User: The target is an archaeal DUF1284 domain-containing protein: MEKKLSKYEIELRPHHVLRYINYIKNPKANHFAEFRKIKGDFHSDKLVKHWINTLKSLFENPKLRFKYVQGIDSICKKCEHNKECHDKDHEYYKIVKKADKDAIKNILELEFGKVYTAKFLWELFRRKGWL

The starting antibody Fv, with each chain numbered sequentially: VH: DVQLQESGPSLVKPSQTLSLTCSVTGDSIASGYWSWIRKFPGNRLEYMGYVFFFGFTFYNPSLKSRISITRDTSKNQYYLDLNSVTTEDTATYYCANGGLAYWGQGTLVTVSA VL: DIVLTQSPATLSVTPGNSVSLSCRASQSVGTSLHWYQQKSHESPRLLIKAASTLMSGIPSRFSGSGSGTDFTLSINSVETEDFGMYFCQQRYDGSYTFGGGTKLEIK

Structure prediction before any mutation:
Amino acid sequence: MEKKLSKYEIELRPHHVLRYINYIKNPKANHFAEFRKIKGDFHSDKLVKHWINTLKSLFENPKLRFKYVQGIDSICKKCEHNKECHDKDHEYYKIVKKADKDAIKNILELEFGKVYTAKFLWELFRRKGWL
Amino acid sequence: DVQLQESGPSLVKPSQTLSLTCSVTGDSIASGYWSWIRKFPGNRLEYMGYVFFFGFTFYNPSLKSRISITRDTSKNQYYLDLNSVTTEDTATYYCANGGLAYWGQGTLVTVSA
Amino acid sequence: DIVLTQSPATLSVTPGNSVSLSCRASQSVGTSLHWYQQKSHESPRLLIKAASTLMSGIPSRFSGSGSGTDFTLSINSVETEDFGMYFCQQRYDGSYTFGGGTKLEIK
Repeated sequence: MEKKLSKYEIELRPHHVLRYINYIKNPKANHFAEFRKIKGDFHSDKLVKHWINTLKSLFENPKLRFKYVQGIDSICKKCEHNKECHDKDHEYYKIVKKADKDAIKNILELEFGKVYTAKFLWELFRRKGWL
Repeated sequence: DVQLQESGPSLVKPSQTLSLTCSVTGDSIASGYWSWIRKFPGNRLEYMGYVFFFGFTFYNPSLKSRISITRDTSKNQYYLDLNSVTTEDTATYYCANGGLAYWGQGTLVTVSA
Repeated sequence: DIVLTQSPATLSVTPGNSVSLSCRASQSVGTSLHWYQQKSHESPRLLIKAASTLMSGIPSRFSGSGSGTDFTLSINSVETEDFGMYFCQQRYDGSYTFGGGTKLEIK
């Protein structure tokens, strides 16, 4: 990971984090296949690897800092479908925006914009029984 | 306004699979997480498990290997399968959203020979 | 699993009086503790989320307090519609266990 003032603040959308739980439990599954039902959604191996490496770094580095965001996150910056995910009129935008709000509020019980440590995330996953 | 409705058989024989459907209106199961809960005779509630919007599940350890929760987002339905049932699985079964703010009306399933 | 112990098992009260229901957790659950009411022949109804947050549409005579291991649901001036079962539930770990319940009945 890059080393700057912002290097300790990875930005993540909630559903990118929750999908990583599924990857840990089922690494051979196609973890983005569900989006194919939303017409035209597909992800390259390069994006999938970037998503994996970003989330894996949180599990390897307990002092790494991150925050939840509603807009473009560290994963989205390298996504070939970035325009579609962030076009307010696109069907996919509405679905994922609702999913992120539900996830932060009802699943994670955390807050957008607040900085958390990777260790806090590990402890949350363990106590929820997700890992 | 979110509404949930359970459907399925009211009588299941021992050793069979109990299969229930939850039909959801007023919200999409493509987001959040969705639960099954049961209430035994004697007013004991048991949380059975949930399915996340992307298909990930978590099951109560007392039920693991017997329970499966799946979904069909195109029908806005999610499902409970409980394998190898016994008379001790006789209960009222509820579906509910993940926050447990909205519950179905419940369906009594009796396991009897 | 985190065990939730509710007391008393049964609470008899004359309408107009105030009551408190106890829920104790076998280990800390922070504020991830929720209260439900279930009347005869109805589905459970979420009253209080996260120890103290009153759900929309629930009368203000209901309130919740506590954190960690000791939690209280309070009903100020019980009304006849309040009789029934009350359950606590923790969501701190993923087992989402319920307490055994307190029956609130007319004295």

Expert: All structures and binding effects discussed here are computed, not measured.

User: The first step is heavy-chain Tyr33→Leu. The tyrosine lies against target Asn106 and Ile107 and hydrogen-bonds to the Asn106 backbone. What happens?

Expert: Predicted affinity is higher, and this becomes the parent. Leucine keeps the Ile107 contact, and its backbone bonds to target Asp102. Heavy-chain Tyr50 loses its bond to target Trp130, but heavy-chain Ser31 gains bonds to the backbone of target Ile95 and Ala99. The smaller side chain may let the loop settle closer.

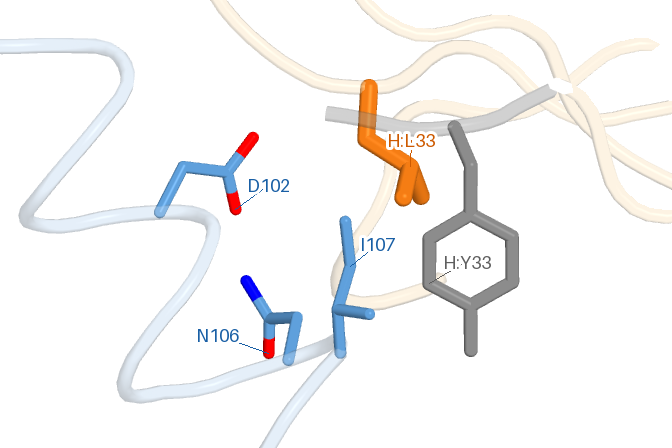
Heavy-chain Tyr33→Leu beside target Asp102, Asn106 and Ile107, with the old side chain gray, the new one orange and the target blue. These views use one predicted model apiece and draw its polar contacts as dashes; the description keeps to bonds found in a majority of the models.

User: What about heavy-chain Phe54→Thr with light-chain Arg91→His and Tyr96→Ser? Phe54 rests on target His15, Leu18 and Arg19, Arg91 bonds through its backbone to target Lys128, and Tyr96 grazes target Asn106, Ile107 and Lys128.

Expert: Predicted affinity is much lower. His91 keeps the backbone bond, Ser96 has no lasting contact, and Thr54 reaches only Arg19. Losing the ring's coverage of that helix is a plausible cause, though three residues change together.

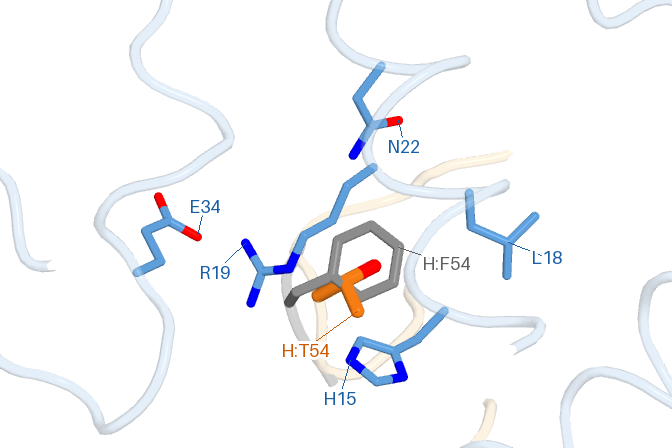
Heavy-chain Phe54→Thr near target His15, Leu18 and Arg19.

User: And heavy-chain Ser28→Thr with Ser31→Asp? Ser28 skims target Lys98, while Ser31 contacts Ile95 and Lys98 and bonds to the Ile95 and Ala99 backbone.

Expert: The pair is predicted to weaken binding. Thr28 makes no stable contact. Asp31 forms a salt bridge with Lys98 and retains a backbone link to Ala99, but loses the Ile95 bond. An exposed salt bridge may not repay the loss of serine's close fit.

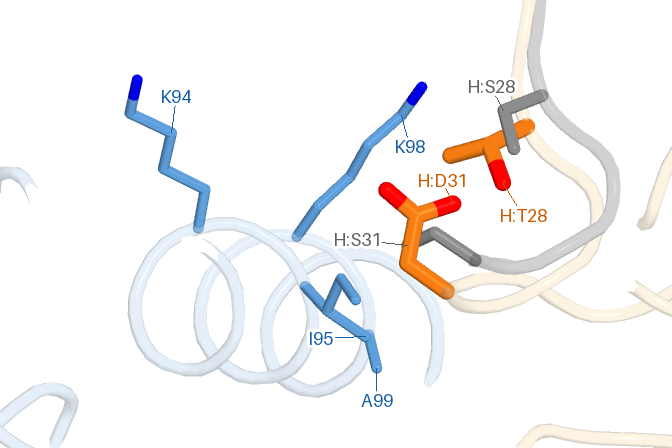
Heavy-chain Ser28→Thr and Ser31→Asp near target Ile95, Lys98 and Ala99.

User: Light-chain Tyr96 only brushes target Asn106, Ile107 and Lys128. What does Tyr96→Arg do alone?

Expert: Predicted affinity is about the same, so the parent stays. Arginine bonds to the Asn106 backbone, perhaps gaining no more than it gives up in contact with water.

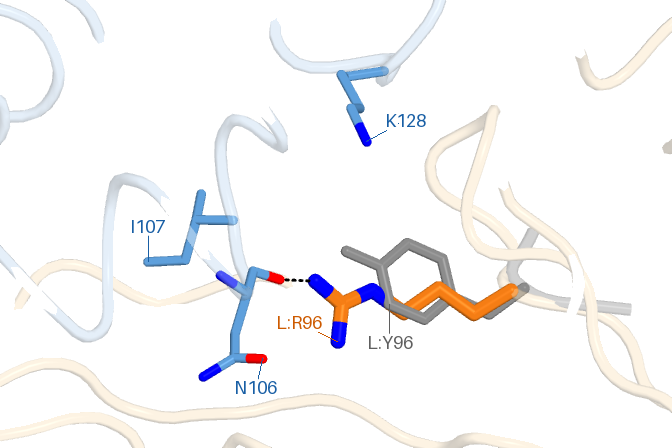
Light-chain Tyr96→Arg near target Asn106, Ile107 and Lys128.

User: Light-chain Tyr92 lies against target Arg127 and bonds to it through its backbone. How does Tyr92→Trp fare?

Expert: It leaves predicted affinity essentially unchanged and is not kept. Both contacts persist, suggesting either ring can serve, while heavy-chain Phe56 slips off target Leu18.

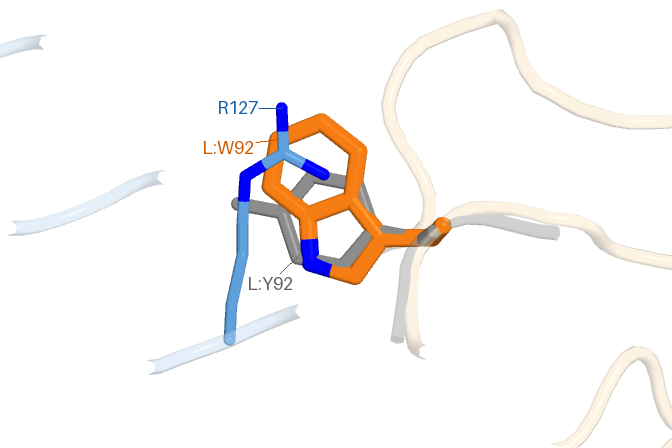
Light-chain Tyr92→Trp beside target Arg127.

User: Suppose light-chain Tyr92→Trp and Tyr96→Arg come together with heavy-chain Gly55→Asp, where the glycine just grazes target Asn22.

Expert: The combination is predicted to strengthen binding, and all three enter the parent. Trp92 and Arg96 make the same contacts as they do singly, and Asp55 has no steady partner. Heavy-chain Phe54 loses target His15, and heavy-chain Phe56 loses Leu18 and Trp130. These contacts do not explain the gain, and Asp55 is never tested alone.

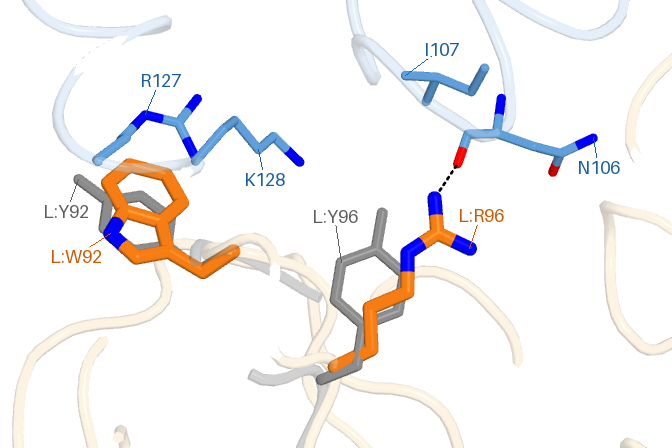
Light-chain Tyr92→Trp and Tyr96→Arg near target Asn106, Ile107, Arg127 and Lys128.

User: Next is heavy-chain Gly98→Glu with light-chain Asp93→Gly. Gly98 lightly touches target Asp102 and Asn106, as Asp93 does Arg127 and Lys128.

Expert: Here predicted affinity is lower. Gly93 remains peripheral, and Glu98 forms a salt bridge with target Lys98. However, heavy-chain Ser31 loses both hydrogen bonds, and the bond to target Asp102 shifts from heavy-chain Leu33 to Gly32. The added side chain may displace that neighboring loop.

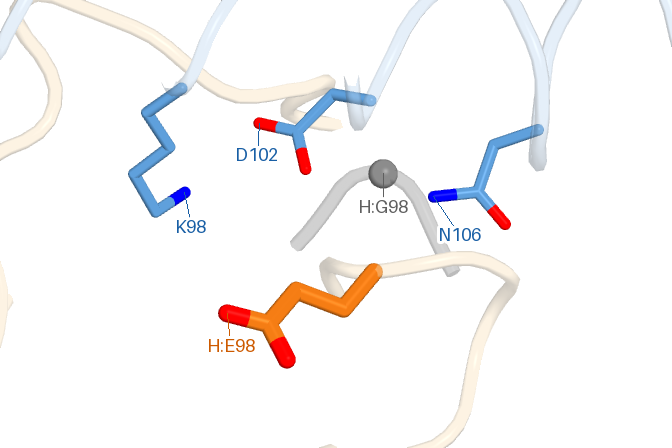
Heavy-chain Gly98→Glu near target Lys98, Asp102 and Asn106.

User: What of heavy-chain Asp27→Asn, Ser31→Pro and Tyr50→Arg? Asp27 has a salt bridge to target Lys98, Ser31 bonds to Ile95 and Ala99, and Tyr50 leans on Ile107.

Expert: Together they are predicted to weaken binding greatly. Neutral Asn27 loses the bridge, Pro31 stays in contact but cannot donate hydrogen bonds, and Arg50 scarcely reaches Ile107. Any of these losses could contribute.

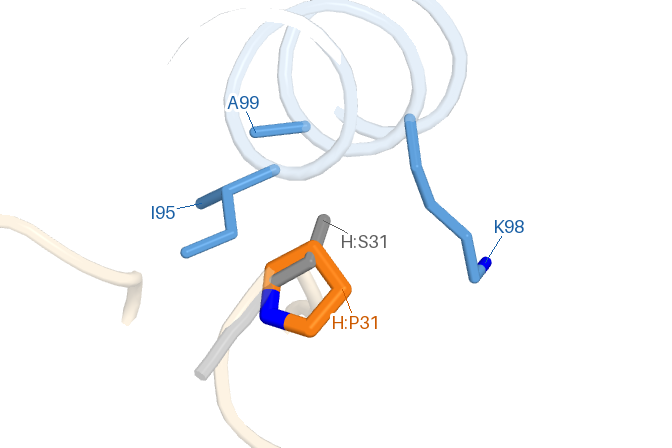
Heavy-chain Ser31→Pro near target Ile95, Lys98 and Ala99.

User: Does heavy-chain Ser28→Gln matter, given the serine's faint contact with target Lys98?

Expert: Predicted affinity hardly moves, and Ser28 stays. Glutamine only brushes target Ile95, consistent with a tolerant position at the rim.

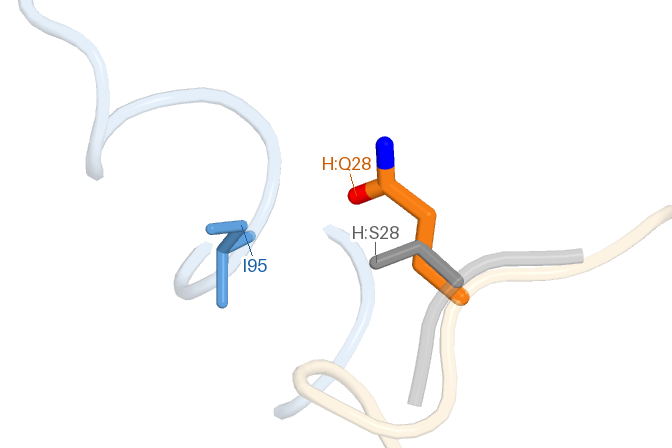
Heavy-chain Ser28→Gln near target Ile95.

User: Light-chain Arg96 bonds to the backbone of target Asn106. What if Arg96→Glu reverses its charge?

Expert: Predicted affinity stays level, and the parent keeps arginine. Glutamate has no stable contact, while the backbone of heavy-chain Ser28 gains a bond to target Lys98. The Asn106 bond appears dispensable.

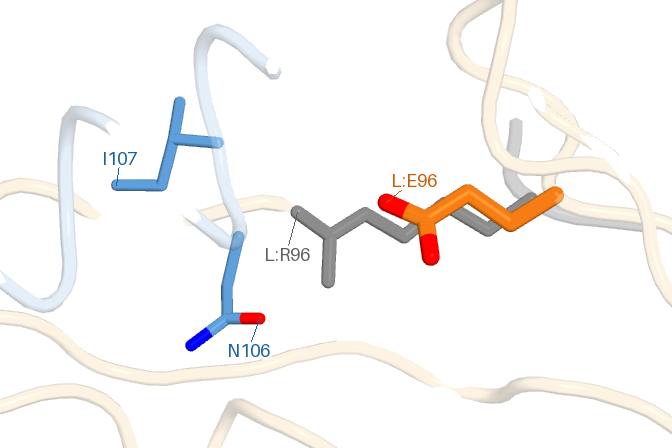
Light-chain Arg96→Glu near target Asn106 and Ile107.

User: Now heavy-chain Leu33→Phe with light-chain Trp92→Ser. Leu33 touches target Ile107 and bonds to Asp102, and Trp92 covers target Arg127.

Expert: This step is predicted to weaken binding sharply. Phe33 contacts Asn106 and Ile107, but the Asp102 bond and both heavy-chain Ser31 bonds disappear. That resembles the starting tyrosine, suggesting a ring here holds the loop away. Ser92 trades packing on Arg127 for another hydrogen bond, which may also cost something.

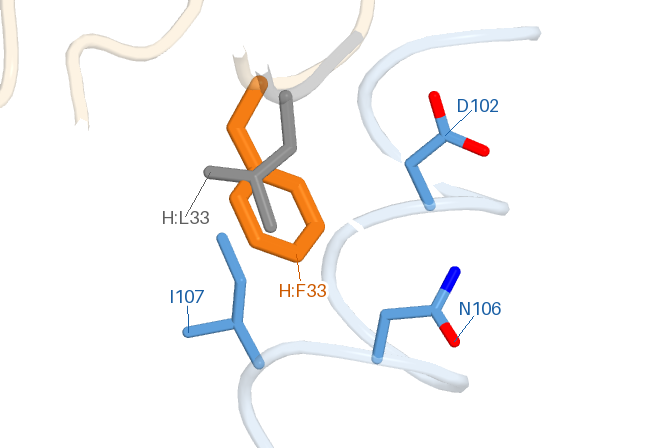
Heavy-chain Leu33→Phe near target Asp102, Asn106 and Ile107.

User: How about heavy-chain Phe54→Tyr with light-chain His34→Leu and Trp92→Gln? Phe54 sits on target Leu18 and Arg19, His34 grazes Glu109, and Trp92 lies on Arg127.

Expert: Predicted affinity is far lower, and the complex cannot be modelled with confidence. The new contacts are therefore unreliable and cannot single out a cause.

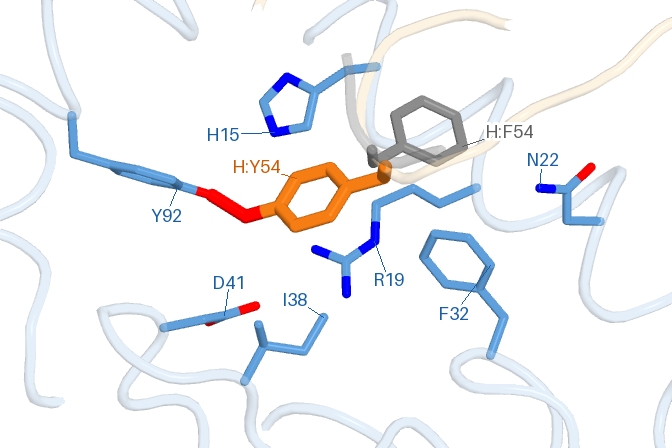
Heavy-chain Phe54→Tyr with target His15, Arg19 and Asn22 among the residues drawn.

User: Consider heavy-chain Ser31→Ala, Phe52→Pro and Phe56→Met. Ser31 bonds to target Ile95 and Ala99, Phe52 nestles among Leu18, Ala99, Ala103 and Ile107, and Phe56 touches Ile21.

Expert: The result is much lower predicted affinity. Ala31 makes neither bond, Pro52 has no lasting contact, and Met56 shifts to target Asn22. Vacating the hydrophobic patch under Phe52 is probably costly, though that replacement is not isolated.

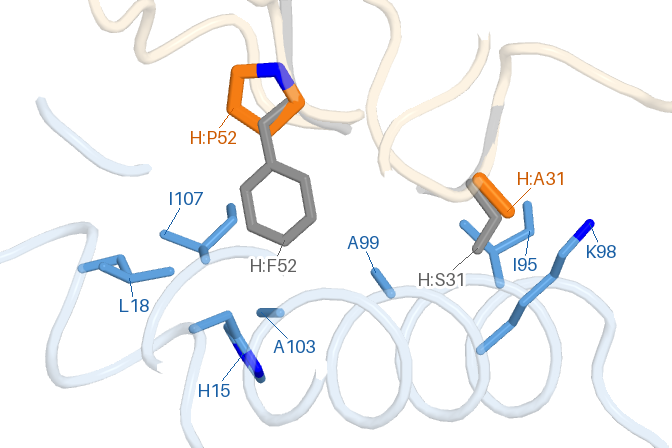
Heavy-chain Ser31→Ala and Phe52→Pro near target Leu18, Ile95, Ala99, Ala103 and Ile107.

User: And heavy-chain Gly98→Gln with light-chain Asp93→Phe and Arg96→Phe? Gly98 skims target Asp102 and Asn106, Asp93 skims Arg127 and Lys128, and Arg96 bonds to Asn106.

Expert: These are predicted to weaken binding. Gln98 bonds to Asn106 and Phe93 lies against Arg127, while Phe96 finds no steady partner. Heavy-chain Asp27 loses its salt bridge and heavy-chain Ser31 its hydrogen bonds. As with glutamate, a side chain at heavy-chain 98 may disturb that loop.

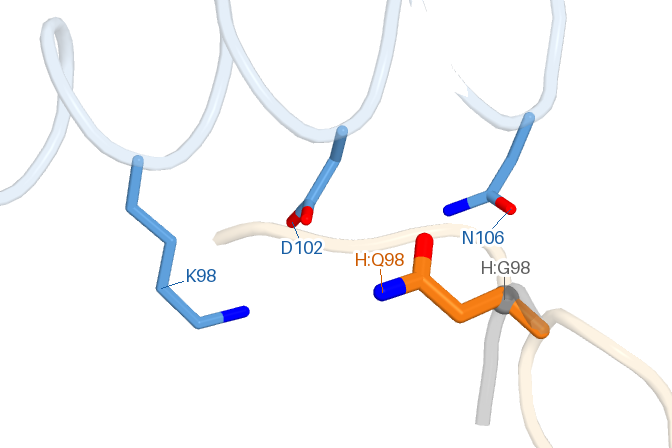
Heavy-chain Gly98→Gln near target Lys98, Asp102 and Asn106.

User: What do heavy-chain Phe56→Leu and Phe58→Met do? Phe56 rests on target Ile21, and Phe58 has no stable target contact.

Expert: Predicted affinity is higher, and both join the parent. Leu56 keeps Ile21 and Met58 reaches target Trp130, although light-chain Gly94 loses its backbone bond to target Lys128. Flexible methionine may fit against the tryptophan better than a rigid ring, but the two replacements share the credit.

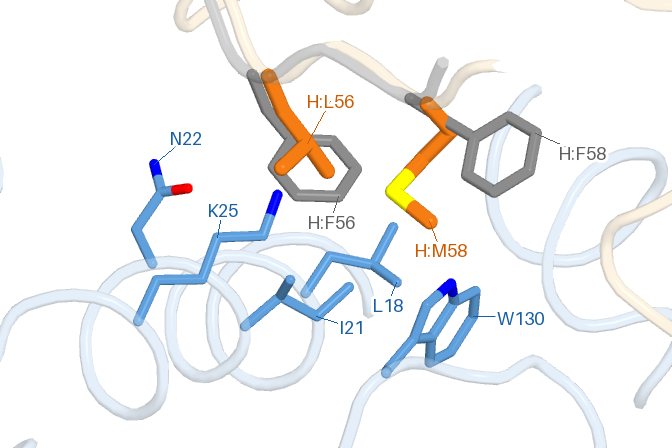
Heavy-chain Phe56→Leu and Phe58→Met near target Ile21 and Trp130.

User: Which design is best overall?

Expert: That last parent, whose predicted affinity is much higher than the start's and whose interface is confidently modelled. It carries heavy-chain Tyr33→Leu, Gly55→Asp, Phe56→Leu and Phe58→Met, plus light-chain Tyr92→Trp and Tyr96→Arg.

Its sequence is: VH: DVQLQESGPSLVKPSQTLSLTCSVTGDSIASGLWSWIRKFPGNRLEYMGYVFFFDLTMYNPSLKSRISITRDTSKNQYYLDLNSVTTEDTATYYCANGGLAYWGQGTLVTVSA VL: DIVLTQSPATLSVTPGNSVSLSCRASQSVGTSLHWYQQKSHESPRLLIKAASTLMSGIPSRFSGSGSGTDFTLSINSVETEDFGMYFCQQRWDGSRTFGGGTKLEIK

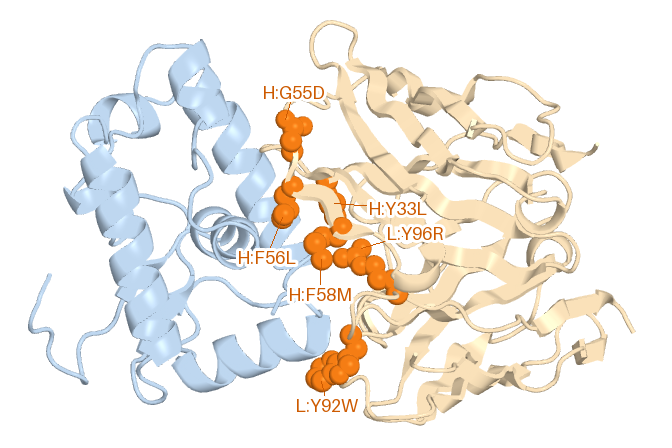
The final complex, with the target pale blue, the binder pale orange and side chains that differ from the start as orange spheres.

User: So what does this target want from a binder?

Expert: The predictions favor a hydrophobic center, with heavy-chain Phe52, Phe53 and Phe54 covering the helices around target His15, Leu18, Ala99 and Ala103. Beside them, heavy-chain Tyr50 and Leu33 meet target Ile107, Leu56 meets Ile21, and Met58 meets Trp130. They also favor a close-fitting first heavy-chain loop, with acidic Asp27 facing target Lys98 and small Ser31 bonding to the helix backbone.

The favored light chain puts an aromatic residue at 92 against target Arg127, with backbone bonds to Arg127 and Lys128, and Ser32 and His34 bonding to target Glu109. Light-chain 96 and heavy-chain 28 appear tolerant.

Though much of the evidence comes from combined replacements, the predictions argue against a ring at heavy-chain 33, shrinking heavy-chain Phe52 or Phe54, and replacing heavy-chain Gly98 or Ser31, even to gain a salt bridge.